A nanobody against fungal prefoldin subunit 6

Target, prefoldin subunit 6 from Fungi: MSAPSVDLQAASAEYQKLQLELANTIEGRQRLEAQLSENEAVKKEFEQLTQENTVYKLLGPVLVKQDQADAKANVNKRLEFIQSEIKRLEGQLKELQSKQEKKKQEVGF

Starting nanobody (VHH): DVQLVESGGGLVQPGGSLRLSCAASESIWGFPRMAWYRQGPGEQRELVAVIYRFGFLIYADSVKGRFTISRDNAKNMVYLLMSNLRPEDTAVYYCNRDPPRPWGQGTQVTVSS

Predicted complex (target, then binder):
Amino acid sequence: MSAPSVDLQAASAEYQKLQLELANTIEGRQRLEAQLSENEAVKKEFEQLTQENTVYKLLGPVLVKQDQADAKANVNKRLEFIQSEIKRLEGQLKELQSKQEKKKQEVGF
Amino acid sequence: DVQLVESGGGLVQPGGSLRLSCAASESIWGFPRMAWYRQGPGEQRELVAVIYRFGFLIYADSVKGRFTISRDNAKNMVYLLMSNLRPEDTAVYYCNRDPPRPWGQGTQVTVSS
Repeated sequence: MSAPSVDLQAASAEYQKLQLELANTIEGRQRLEAQLSENEAVKKEFEQLTQENTVYKLLGPVLVKQDQADAKANVNKRLEFIQSEIKRLEGQLKELQSKQEKKKQEVGF
Repeated sequence: DVQLVESGGGLVQPGGSLRLSCAASESIWGFPRMAWYRQGPGEQRELVAVIYRFGFLIYADSVKGRFTISRDNAKNMVYLLMSNLRPEDTAVYYCNRDPPRPWGQGTQVTVSS
């Protein structure tokens, strides 16, 4: 295998940077997937609520009463946002994996 | 196979307080939802309070302002702090992640003068 015009020290440093970026992006996707799963469970909970239940959100040390209709709408907006962020991170992962493979070939891994 | 064990029930006078505990056999950090239910004599089991990991709480209106649900992830515990207790709060109290998951033995709370 031949890698013309390659500075091996610079290529190795960039490869290590890509490994860190990949790890961080994977962790970010895992956090978003956990938030997605919880918000899906909250949505199901809200479908079963009656008017004899009161919803609160903990903001720091304070409980803030939530109107049920507003809470349902806000959960749907959060689900849409989280899903779009997961798609964005999946795109970033594909790009980083391609860059990592190219750089790996340059340094002879 | 997570086991949940309720404790802390007892006999109290009206106006009194109790703290119920729910001990989990595994880390509760992985459980997004934890809840307390109760079942009075001849009644169906009813939801009392729910706590979500990311900050949502739900209370039955019959207990709001008197009961507080909390979770302590370091101790794998969920609590129900009950204050200003009334005779109608008499029930067996259960914790559960999500029905229809198996129920534990529960803990009896009796409010009587």

Residues are numbered sequentially along each chain, not by an antibody scheme. The site combined a helical face of the target, including E38, V42 and E45, with a neighboring strand running through T54, Y56 and L58. The binder met it mainly with CDR2, flanked by CDR1 and a little of the framework. Structures and outcomes alike were computed rather than measured, with each effect judged by comparing predicted interfaces.

The first variant, R53S in the binder's CDR2, ranked about the same as the starting design and was not kept. The arginine had made a salt bridge and a backbone hydrogen bond to target E38, whereas serine hydrogen-bonded to target R78. Nearby, binder Y52 traded target E38 and A41 for F46, and binder F54 gained target V42 and V75. These new contacts may have offset the lost charge pair.

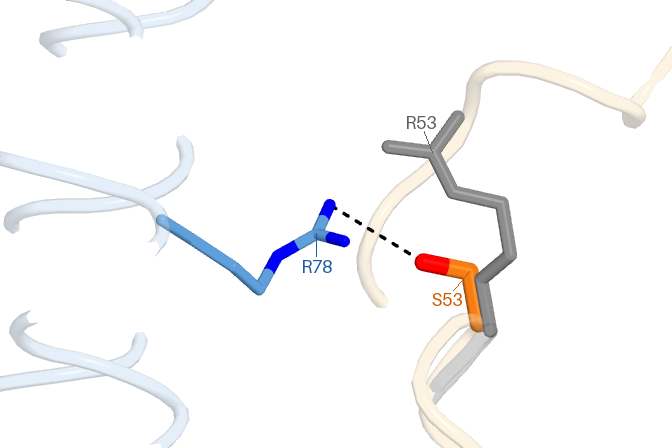
R53S near target R78, with the old binder laid onto the new pose, the old side chain gray, the new one orange and target residues blue. The close-ups each come from a single predicted structure, whose polar contacts are dashed; the text goes by what most predictions agree on, which may be fewer bonds.

F56D, also in CDR2, ranked far worse. The phenylalanine had rested against target V42, F46 and K57, and with aspartate the complex could not be placed reliably. A short, charged group is probably a poor substitute for a ring in such largely nonpolar surroundings, even with a lysine nearby.

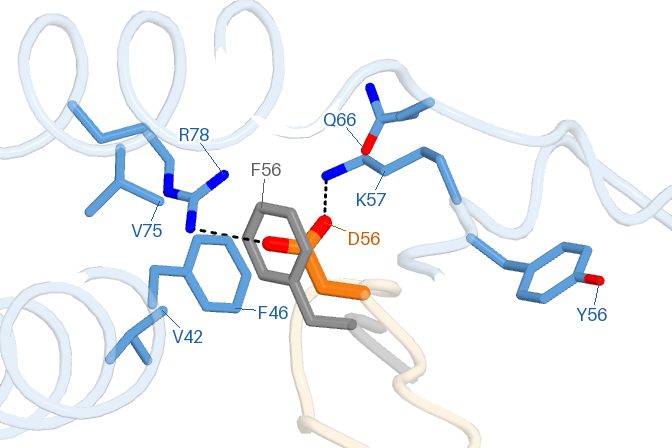
F56D with target V42, F46, K57 and V75.

At the next binder position, L57M ranked far worse than the start. Leucine had paired its backbone with target Y56 and laid its side chain against target L63. The variant gave no dependable pose. Methionine is also hydrophobic, so its greater flexibility or lack of a branch may have mattered, but the contacts did not explain so large a drop.

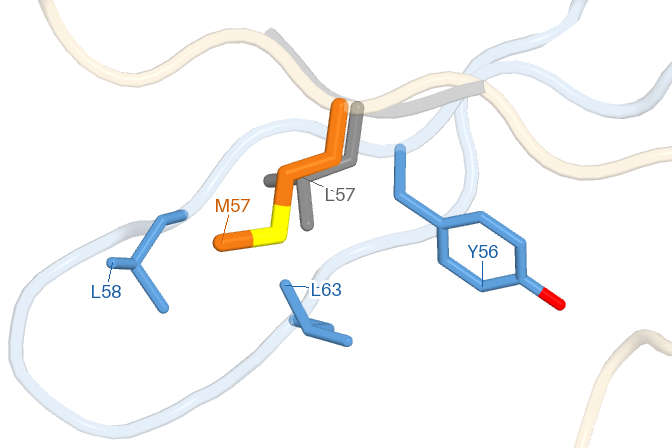
L57M with target Y56, L58 and L63.

In the binder's CDR1, P32G ranked worse. Proline had touched target E38, and with glycine the binding position became uncertain. The replacement removed the ring and freed the backbone at once, so either lost packing or a looser loop could have been responsible.

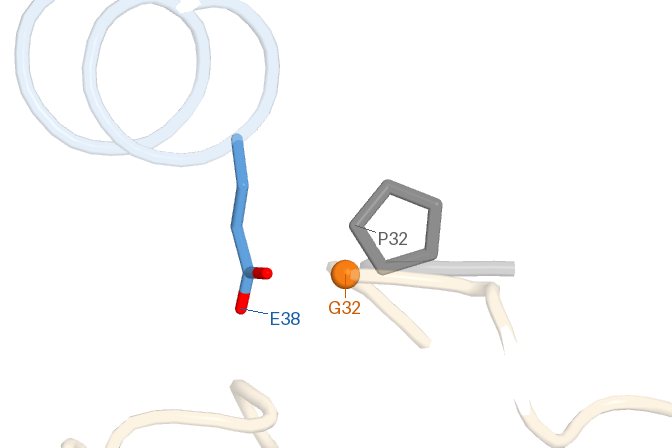
P32G with target E38.

Back in CDR2, I58V ranked worse than the starting design. The isoleucine had lain against target E45 and L49. Valine keeps the branch but is one carbon shorter, and may have fallen short of that surface, although the modelled complex was too uncertain to show it.

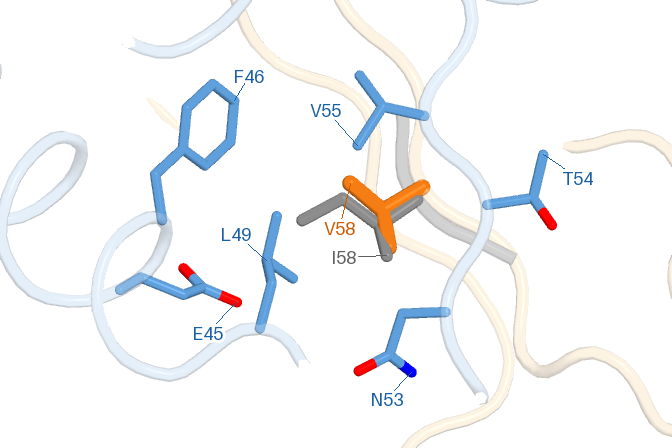
I58V with target E45, F46, L49 and V55.

The binder replacement Y59T ranked far worse. Tyrosine had made a backbone-to-backbone hydrogen bond with target T54 while its ring lay on target Y56. Threonine suits strands and retains a hydroxyl, yet no convincing pose emerged, which suggested that the ring was the important part.

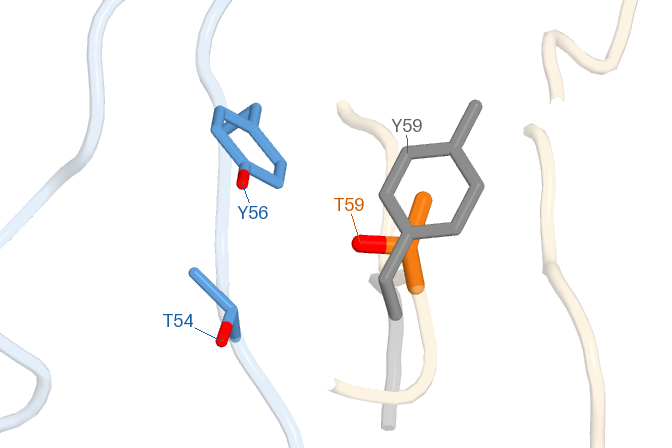
Y59T with target T54 and Y56.

Y59N likewise ranked far worse, and left the arrangement of the two chains unresolved. Asparagine offers a flat amide capable of hydrogen bonding, but little nonpolar surface with which to cover target Y56.

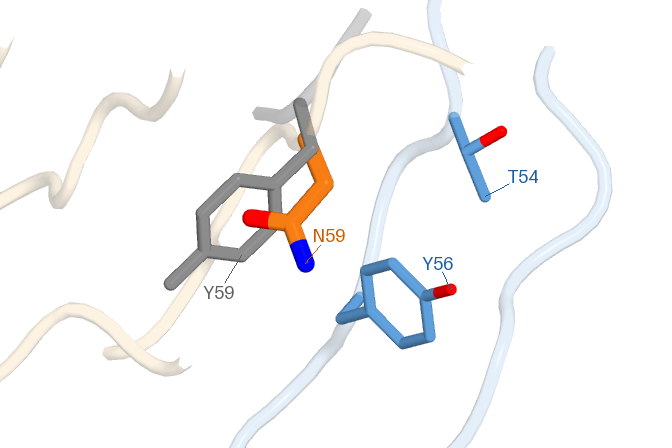
Y59N with target T54 and Y56.

With Y59D the design again ranked far worse and lacked a reliable pose. Since the two neutral replacements had also fared badly, charge was not needed to explain this. All three had put a small polar group in place of the ring that met target Y56. The starting design remained the best design so far.

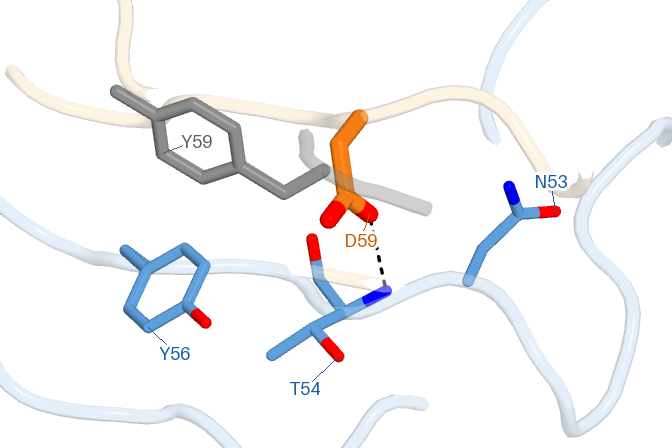
Y59D with target N53, T54 and Y56.

F54I, in the binder's CDR2, ranked far better and was carried forward. Phenylalanine had lain against target Q35 and E38, with a backbone hydrogen bond to E38. Isoleucine instead touched target E38, V42 and R78, and its backbone bonded to target K57. Binder F56 now reached target N74 and V75, while binder Y52 let go of target E38 and A41. The compact, branched side chain appeared to let the loop settle more closely between the target's helices and strand.

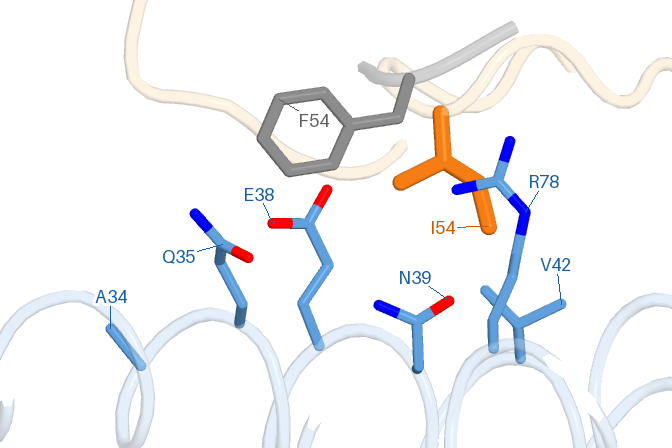
F54I with target Q35, E38, N39, V42 and R78.

I54Y ranked far worse than the new best design so far. The isoleucine's contacts with target E38, V42 and R78 gave way to a complex that could not be modelled with confidence. Both aromatic residues tried here had now trailed isoleucine, consistent with a space that suited a smaller aliphatic group.

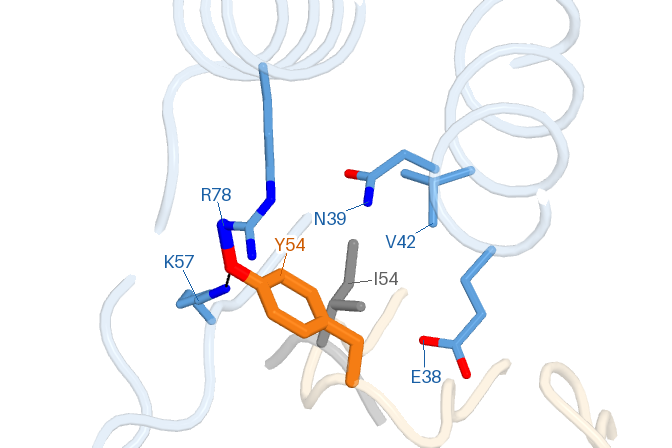
I54Y with target E38, N39, V42, K57 and R78.

Next along CDR2, G55L ranked worse. Glycine had made a backbone hydrogen bond to target L58, and leucine kept this while adding side-chain contact with the same residue. However, binder I54 lost target R78, binder F56 lost target N74, and framework D61 lost its bond to the backbone of target T54. Making room for a side chain may have shifted the loop.

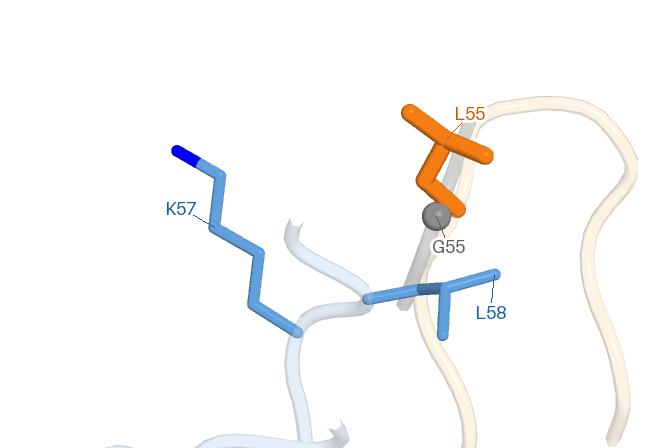
G55L with target K57 and L58.

G55Y ranked far worse than the best design so far. Tyrosine also kept the backbone bond and leaned on target L58, and binder Y52 regained target A41. But binder I54 again parted from target R78, and binder F56 left both target N74 and V75. The larger side chain cost more, suggesting that glycine's small size or backbone freedom helped seat its neighbors.

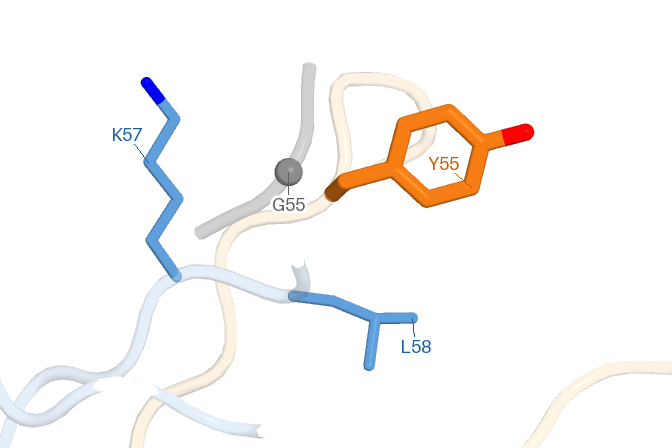
G55Y with target K57 and L58.

Y52F, in the binder's CDR2, ranked better and was retained alongside F54I. Tyrosine had touched target V42 and hydrogen-bonded to target E45. Phenylalanine gave up that bond and lay across target A41, V42 and E45. Binder P32, I54 and F56 gained target A41, N39 and V42, respectively, though the contacts with target R78 and N74 and the D61 bond to the target T54 backbone were lost. Without a hydroxyl to accommodate, the ring probably fitted the helix more snugly.

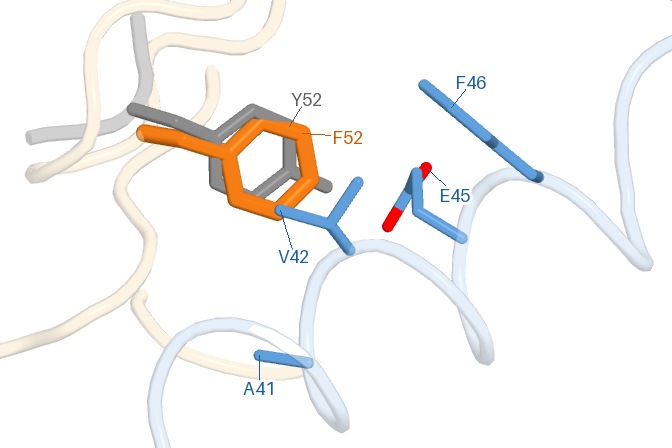
Y52F with target A41, V42, E45 and F46.

F52L ranked about the same as this design, so phenylalanine stayed. Leucine kept target V42 and E45 but not A41. Binder R33 and V50 gained packing against target E45, and binder I58 against target V55, while binder I54 lost target N39 and binder F56 lost target V75. The position seemed to call for nonpolar bulk rather than a ring as such.

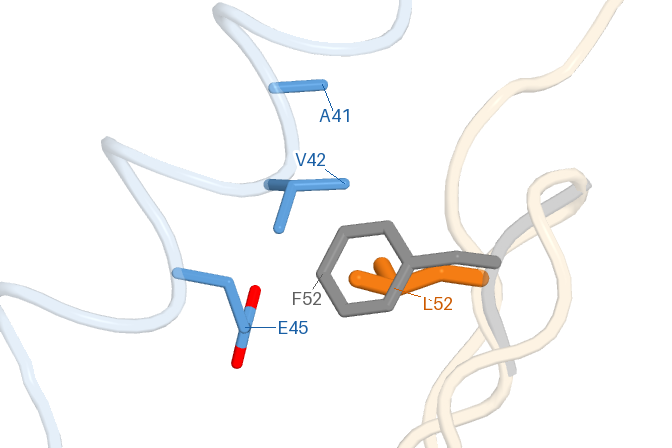
F52L with target A41, V42 and E45.

The binder replacement F56W ranked better and joined the best design so far. Phenylalanine had contacted target V42, F46, K57 and V75. Tryptophan kept them all and extended to target V55, Q66, A71 and N74, and binder D61 recovered its bond to the backbone of target T54. The larger indole apparently filled a pocket that phenylalanine had only partly occupied, in keeping with the poor showing of aspartate here.

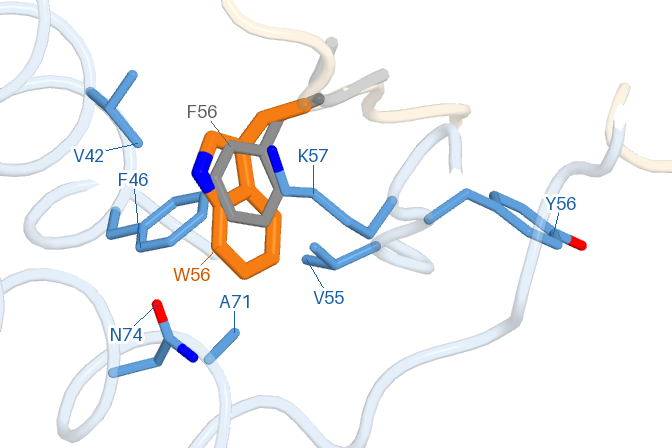
F56W with target V42, F46, V55, K57, A71 and N74.

R53K, in CDR2, left the ranking essentially unchanged and was not adopted. Lysine made the same salt bridge to target E38 as arginine had. Together with the earlier serine variant, this marked binder position 53 as tolerant.

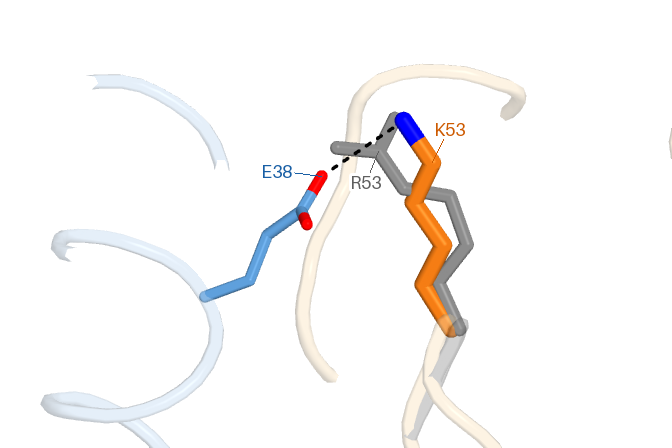
R53K with target E38.

The best design overall was Y52F/F54I/F56W, which ranked far better than the start and had a confidently predicted interface.

Final sequence: DVQLVESGGGLVQPGGSLRLSCAASESIWGFPRMAWYRQGPGEQRELVAVIFRIGWLIYADSVKGRFTISRDNAKNMVYLLMSNLRPEDTAVYYCNRDPPRPWGQGTQVTVSS

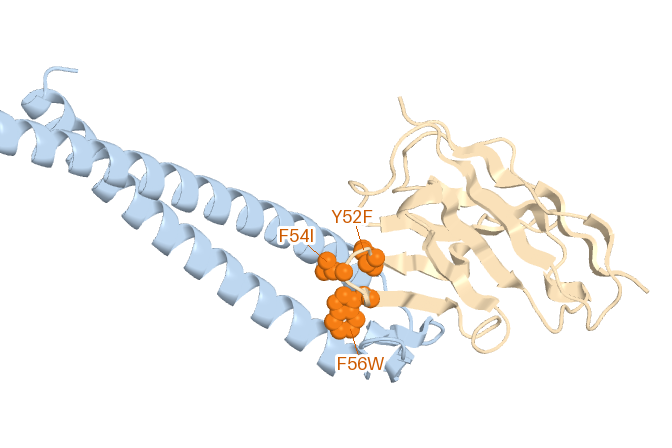
The whole final complex, with the target pale blue, the binder pale orange and the side chains that differ from the start as orange spheres.

For this target, the predictions favored a CDR2 that ran along the exposed strand, with binder G55, L57 and Y59 pairing their backbones with target L58, Y56 and T54, while hydrophobic side chains covered the adjacent helical surface. They favored tryptophan at binder position 56, in the pocket around target V42, F46 and V75; isoleucine at 54, beside target V42; and phenylalanine or leucine at 52, over target V42 and E45. The binder's P32, L57, I58 and Y59 were best left in place, whereas position 53 accepted arginine, lysine or serine. The modelled changes to avoid were a ring at binder position 54, bulk in place of G55, a short acidic side chain at 56, and small polar groups at 59. Even the mild-looking L57M and I58V were disfavored, suggesting that shape mattered here as well as hydrophobicity.